Researcher: How does a small protein cover exposed hydrophobic side chains while satisfying the backbone groups and charged arginine beside them? That is the problem at this site on C-type lectin domain family 4 member A isoform X2, from oysters.

The target sequence is: MEEEPEETIECPGVWEENDGSKYCFVISKADWDLAERKCSMMGGHLVAIESESEDMWIYERMNFYTNITGPDAKWWSGGTDKDSEDIFYWQHSRQNLTFDKWNYGDPSGDKDENCLLLLLLDHWQDYPCSDEYSFICEK

The starting minibinder, 87 residues long, is: SLEREEEMKRKLKELAEKILKVVEESNDKEEIKALVRQAVDAINEVIDVDVSEENIDELVHFIRGNEDVLDPEILARALLHFVKELQ

Predicted starting complex, target first:
Amino acid sequence: MEEEPEETIECPGVWEENDGSKYCFVISKADWDLAERKCSMMGGHLVAIESESEDMWIYERMNFYTNITGPDAKWWSGGTDKDSEDIFYWQHSRQNLTFDKWNYGDPSGDKDENCLLLLLLDHWQDYPCSDEYSFICEK
Amino acid sequence: SLEREEEMKRKLKELAEKILKVVEESNDKEEIKALVRQAVDAINEVIDVDVSEENIDELVHFIRGNEDVLDPEILARALLHFVKELQ
């Protein structure tokens, strides 16, 4: 049986550069775990948003993509509370959030596994990690 | 003018249909690139934007990588939007 090499895939669009990092906006939908795996296969990780300027740039690009996705597209980030109920952290670095843009009343404190979703109008919200959305990879 | 913009948009939709047909049938990079150049030329008749060979290659890559989310209406808008962003 032929051993499959470690998989790599290309960003289906273009790596967009901002302030020393590169970002791939993946329009095709996946649940959070699959999205994280796909980002890893591209040589990166689901996006970690660690400053206001990074957040503003990402949201401007999300707005750009509404011409393709429509206005209601939502994008997975690398934030999750899967290993620490009610405490969100960036999966890639295993660091707690140091900056946040949670919508009022979020995160909800729900017992289920939740992941950090970026919404164009409602900022950051927590949603079930099993739901399928577009996603943003960073490297 | 409004009339020139409407003609450009009609041509972009026609080209987008051709592009997606090529993607589905052969996925031939050079044939797609030739059609993308025609789309850029159509846009340039209305909006004067300098589009490099690298830009065209990136558009071809995007189209080939996003076939599952593109239809002719969406691709026509995307082509125009991406070219406008280069200003």
């Amino acid at each position: 049986m032929e051993e499959e090499p470690e998989e790599t895939i290309e960003c289906p669009g273009v790596w967009e550069e901002n302030d020393g990092s590169k970002y791939c906006f993946v329009i095709s939908k996946a649940d959070w775990d699959l999205a994280e795996r796909k980002c890893s296969m591209m040589g990166g990780h689901l996006v970690a948003i660690e400053s206001e300027s990074e957040d503003m740039w990402i949201y401007e690009r999300m707005n750009f993509y509404t011409n393709i996705t429509g206005p209601d597209a939502k994008w997975w980030s690398g934030g999750t509370d899967k290993d620490s109920e009610d405490i969100f952290y960036w999966q890639h670095s295993r660091q707690n959030l140091t900056f946040d843009k949670w919508n009022y009343g979020d995160p909800s404190g729900d017992k289920d596994e939740n992941c950090l979703l970026l919404l164009l109008l409602d900022h950051w919200q927590d949603y079930p990690c099993s739901d399928e959305y577009s996603f943003i990879c960073e490297k | 003018s409004l009339e020139r913009e409407e003609e450009m948009k009609r041509k972009l939709k026609e080209l987008a249909e051709k592009i997606l047909k090529v993607v589905e049938e052969s996925n031939d990079k050079e044939e797609i690139k030739a059609l993308v150049r025609q789309a850029v030329d159509a846009i340039n008749e209305v909006i004067d934007v300098d589009v490099s060979e690298e830009n065209i290659d990136e558009l071809v890559h995007f189209i080939r990588g996003n076939e599952d989310v593109l239809d002719p209406e969406i691709l026509a808008r995307a082509l125009l939007h991406f070219v406008k962003e280069l200003q």

Modeller: The binder's helix 4 lies against a target helix bearing R61, F64, N67 and I68. Its helix 3 and the following loop meet the target's loops around P12 and I27. All structures and outcomes here are model predictions, untested by experiment.

Researcher: Take the binder mutation F82Y. F82 rests against target F64 and I68.

Modeller: Predicted affinity is lower, so the starting design remains the incumbent, our best so far. Y82 holds no steady contact, perhaps because its hydroxyl is costly to bury among hydrophobic groups.

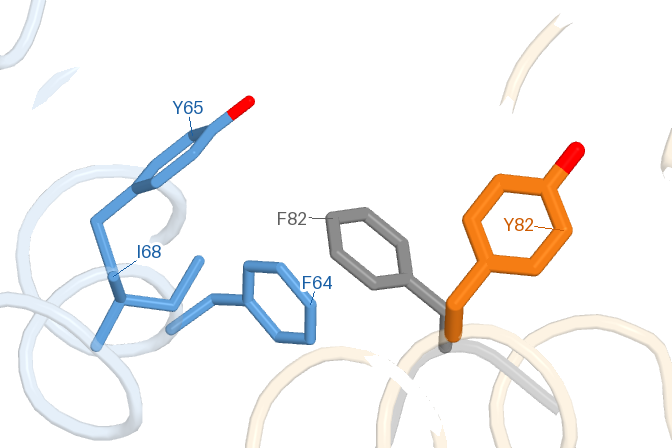
F82Y near target F64, Y65 and I68, with the old side chain gray, the new one orange and target residues blue. In every panel, a dashed line is a polar contact in that particular model; a bond that most other predictions lack is treated as absent in the text.

Researcher: What about R4K/D48T? Neither R4 in helix 1 nor D48 in a loop steadily touches the target.

Modeller: This design is more likely to bind, by the model, and becomes the incumbent. The new residues also lack steady target contacts, so the gain is unexplained, and neither can be credited alone.

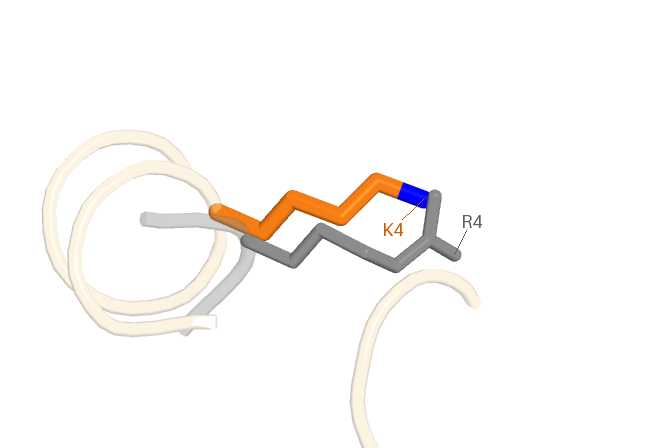
R4K, with no target residue close enough to draw.

Researcher: Binder E85 forms a salt bridge with target R61 and leans on F64. What does E85R do?

Modeller: Predicted affinity is far lower, and the mutation is dropped. The binder cannot be placed reliably, plausibly because an attractive charge pair becomes a repulsive one.

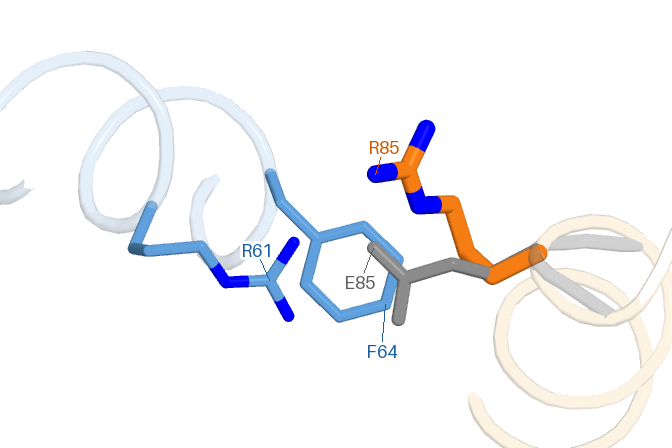
E85R laid onto the earlier pose, beside target R61 and F64.

Researcher: And F62V/I74V? Binder F62 sits against target I27, and binder I74 against target I68.

Modeller: The model makes binding much less likely, so the incumbent stays. No dependable arrangement emerges. Valine may be too short to fill these spaces, though this step cannot separate the mutations.

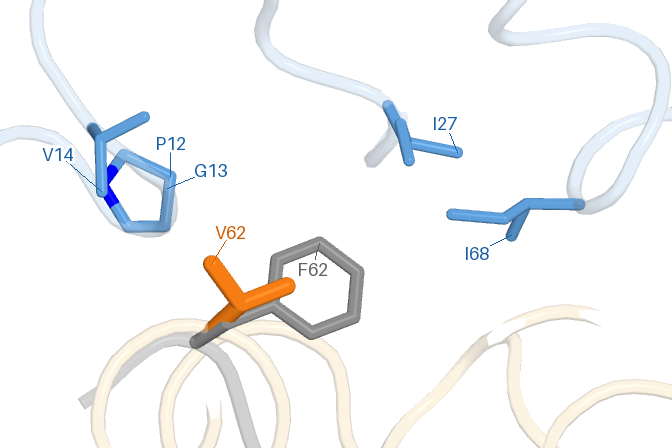
F62V among target P12, G13, V14, I27 and I68.

Researcher: I74F/R77Y changes that isoleucine along with binder R77, which hydrogen-bonds to the backbone of target N67. What follows?

Modeller: A large fall in predicted affinity, and neither is kept. The binder's placement is uncertain. A ring at 74 could crowd target I68, or tyrosine could miss arginine's backbone bond.

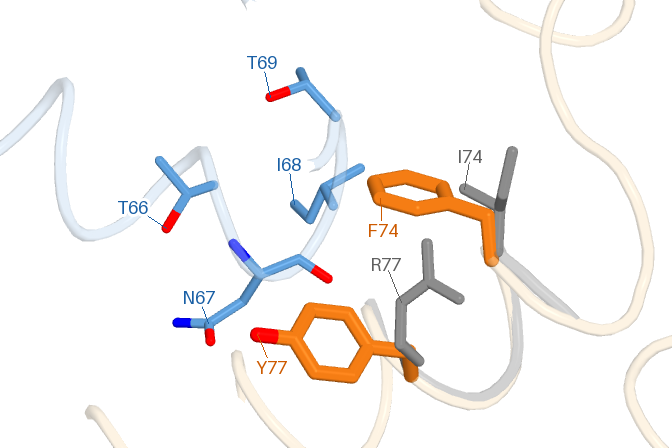
I74F/R77Y laid onto the earlier pose, near target N67 and I68.

Researcher: H81, in the binder's helix 4, lies against target F64 and N67. How does H81W fare?

Modeller: It is far less likely to bind, by the model, and is set aside. W81 touches the same residues, so the contacts don't explain the loss. Its larger ring may fit awkwardly.

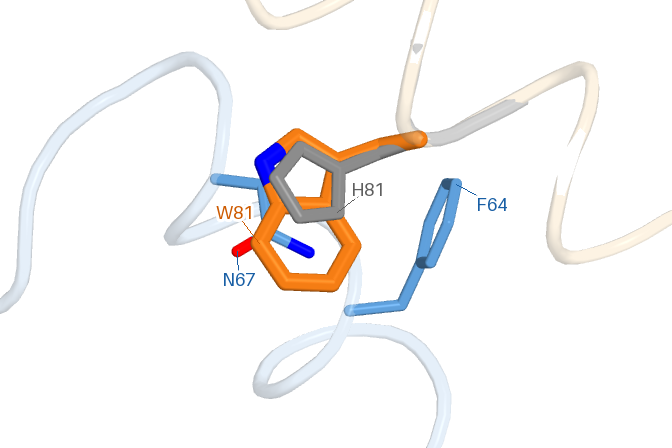
H81W beside target F64 and N67.

Researcher: Consider N66I/I74V. Binder loop residue N66 hydrogen-bonds to the backbone of target P12, while I74 meets target I68.

Modeller: Predicted affinity falls far below the incumbent's, with no trustworthy placement. Isoleucine's side chain cannot make that hydrogen bond, but I74V also appears in an earlier losing pair and may contribute.

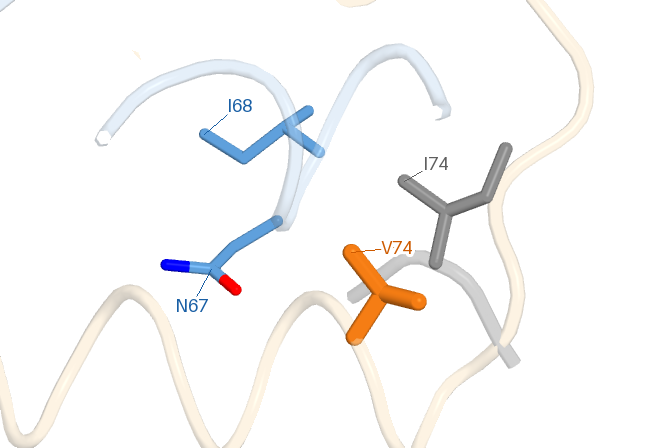
I74V near target N67 and I68.

Researcher: What of N66I/E85Y, at the binder's links to target P12 and R61?

Modeller: By the model, binding is much less likely, and the incumbent stands. The geometry is unresolved. Losing the backbone bond, the salt bridge or both could be responsible.

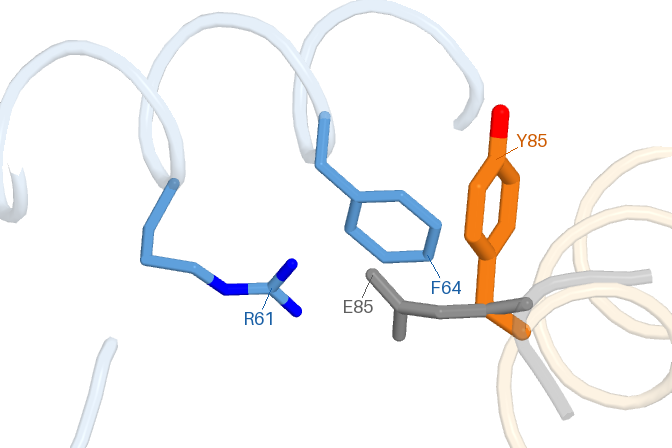
E85Y laid onto the earlier pose, beside target R61 and F64.

Researcher: Suppose F82Y returns, now alongside R4K/D48T, again replacing the ring against target F64 and I68.

Modeller: Here predicted affinity is far lower, so F82 stays. Y82 again lacks steady contact, although binder F62 gains target I68 and binder H81 hydrogen-bonds to target N67. Both steps suggest this patch tolerates the hydroxyl poorly.

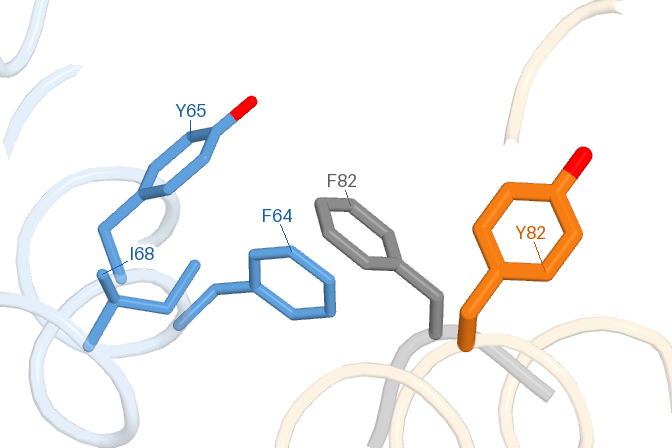
F82Y beside target F64, Y65 and I68.

Researcher: How about E85M alone, where the glutamate meets target R61 and F64?

Modeller: It is much less likely to bind, by the model, and is discarded. No reliable complex emerges. Methionine offers hydrophobic surface without charge, so this result and E85R together suggest the negative charge matters.

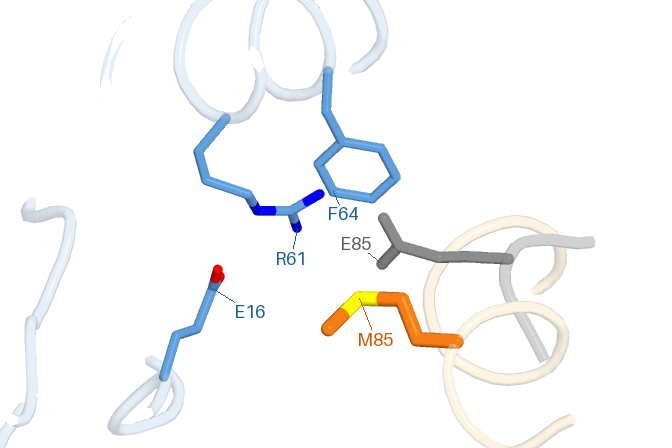
E85M near target E16, R61 and F64.

Researcher: And H81L, replacing the histidine against target F64 and N67?

Modeller: Predicted affinity is higher, making R4K/D48T/H81L the incumbent. L81 keeps those neighbours and reaches target I68. Elsewhere, binder N66 gains target I27, while binder D68 loses its hydrogen bond to target S28. Leucine probably fits this hydrophobic surface better than polar histidine or bulky tryptophan.

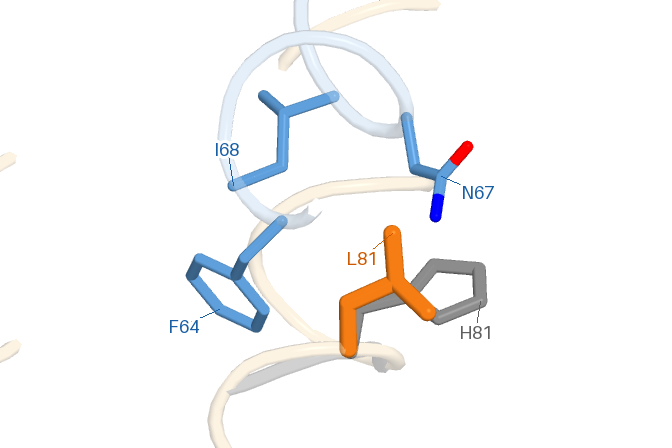
H81L beside target F64, N67 and I68.

Researcher: Binder R77 now hydrogen-bonds to the backbone of target N67 and I68. What happens with R77F?

Modeller: Predicted affinity drops sharply, so arginine stays. F77 only grazes target N67. The binder's loop regains the D68 bond to target S28 but loses the N66 and V69 contacts with target I27 and S28, respectively. The likely cause is that a phenyl ring cannot donate arginine's hydrogen bonds.

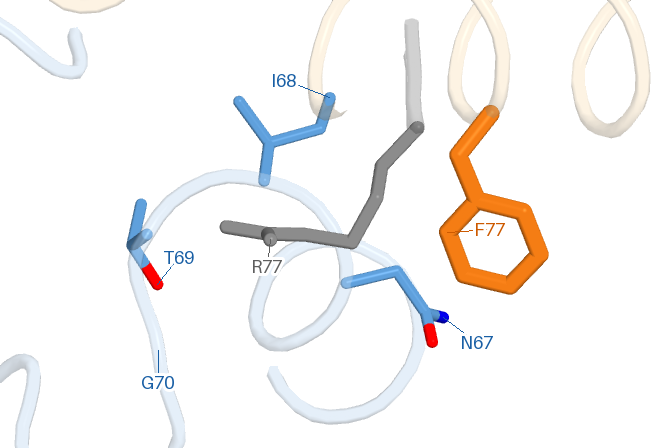
R77F near target N67, I68, T69 and G70.

Researcher: S1N/E6K alters the binder's N-terminus and helix 1, at residues without steady target contact. What is the result?

Modeller: Predicted affinity is essentially unchanged, and the incumbent is retained. Neither replacement engages the target, which may explain the indifference.

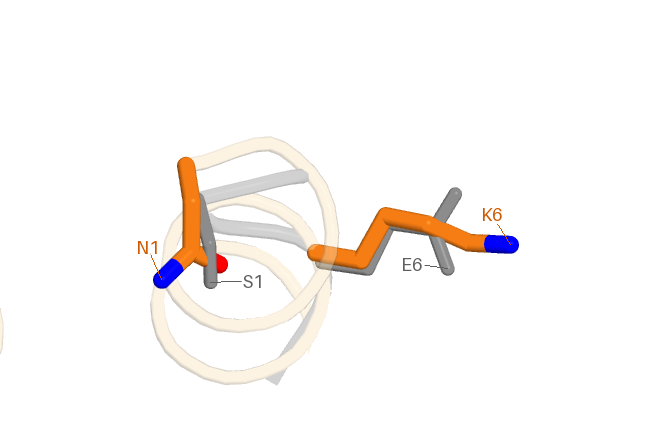
S1N/E6K, with no target residue close enough to draw.

Researcher: Take A78Y/E85R. Binder A78 nestles against target I68, and E85 pairs with target R61.

Modeller: The model rates this far less likely to bind than the incumbent and cannot place it securely. Tyrosine may crowd the helices, but E85R is already damaging alone, so A78Y's effect is unclear.

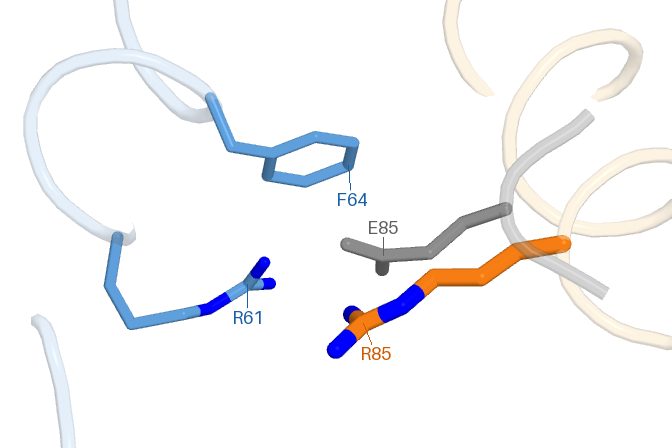
E85R beside target R61 and F64.

Researcher: What about G65N/A78L? G65, in binder helix 3, just brushes target P12, while A78 meets target I68.

Modeller: Predicted affinity is much lower, and neither mutation carries forward. The binding geometry is uncertain. Both enlarge small residues, so crowding at either position is plausible.

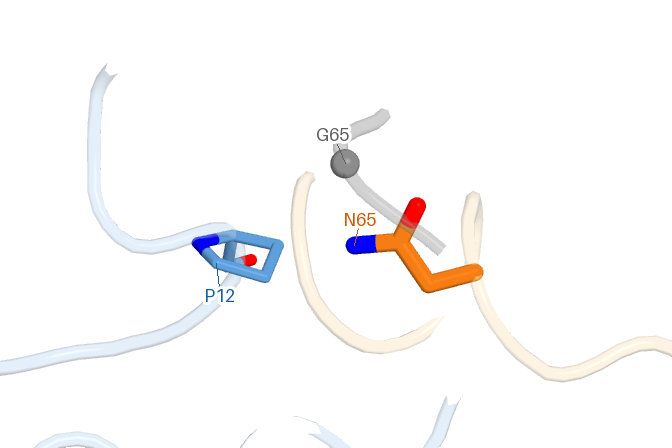
G65N laid onto the earlier pose, near target P12.

Researcher: And D50P/L81A? Binder loop residue D50 has no steady target contact, while L81 touches target F64, N67 and I68.

Modeller: Binding is about as likely as before, by the model, so the incumbent holds. P50 stays off the interface, and A81 keeps target F64 and N67 but loses I68. Other contacts shift: binder F62 gains target I68, for instance, while binder R77 loses its bond there. These exchanges may roughly cancel.

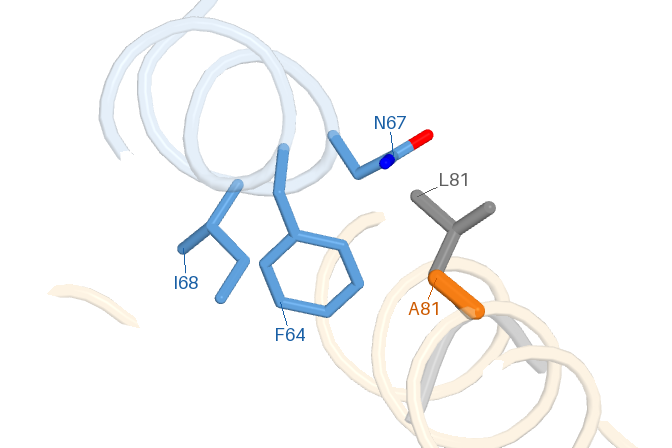
L81A beside target F64, N67 and I68.

Researcher: In the binder's loop, D68 skims target S28, and V69 rests on target I27 and S28. How does D68Q/V69L do?

Modeller: Its predicted affinity is far below the incumbent's, with no dependable placement. Longer side chains may disturb the loop's fit, or the lost charge may matter.

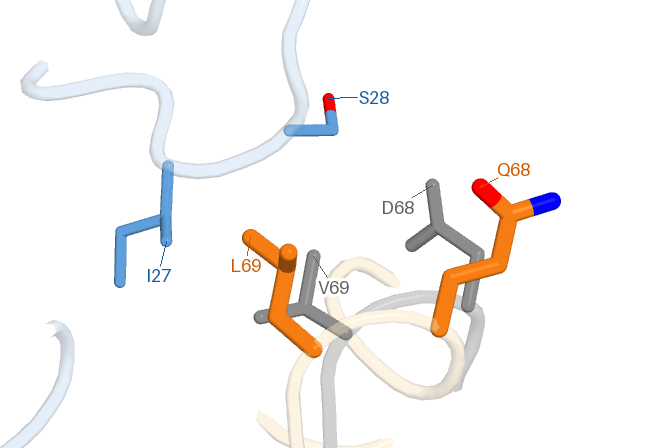
D68Q/V69L near target I27 and S28.

Researcher: What does D50P do alone, given that the aspartate has no steady target contact?

Modeller: It makes binding much less likely, by the model, and is not kept. P50 makes no steady contact either. Proline might strain the loop, but the contacts explain neither this loss nor its absence alongside L81A, so alanine's apparent tolerance deserves caution.

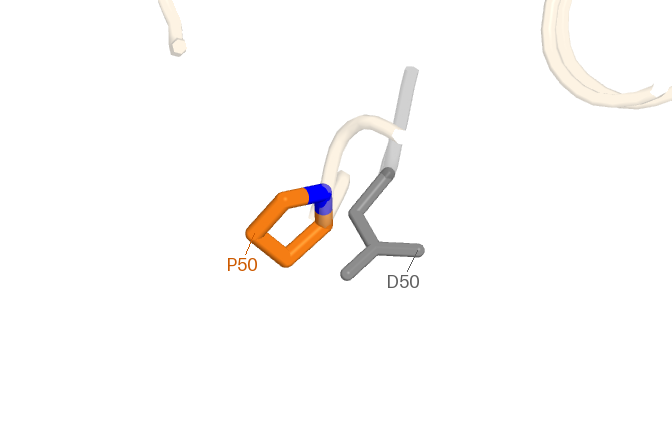
D50P, with no target residue close enough to draw.

Researcher: Which design comes out best?

Modeller: R4K/D48T/H81L, with far higher predicted affinity than the start and a confidently modelled interface. Its sequence is: SLEKEEEMKRKLKELAEKILKVVEESNDKEEIKALVRQAVDAINEVITVDVSEENIDELVHFIRGNEDVLDPEILARALLLFVKELQ

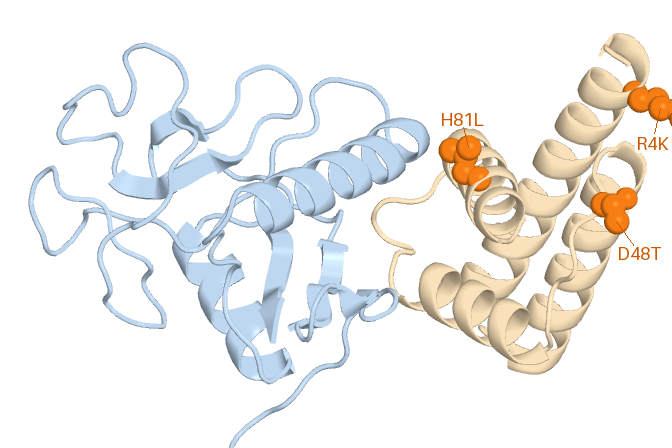
The final complex, with the target pale blue, the binder pale orange and side chains that differ from the start as orange spheres.

Researcher: So what does this target want from a binder?

Modeller: The predictions favor hydrophobic side chains over target F64 and I68, with leucine at binder position 81 and phenylalanine at 82. Beside these, they favor glutamate at 85 for target R61 and arginine at 77 for the target backbone. Paired mutations suggest, less firmly, keeping the binder's F62, V69 and I74 for hydrophobic fit, G65 and A78 small, and N66 for its backbone bond. Binder E58 and H61 also contact a target loop but are never varied.

The predictions disfavor a hydroxyl on the binder's ring at 82, tryptophan at 81, an aromatic at 77, and a neutral or positive residue at 85. Proline at 50 is also a risk, despite lying off the interface.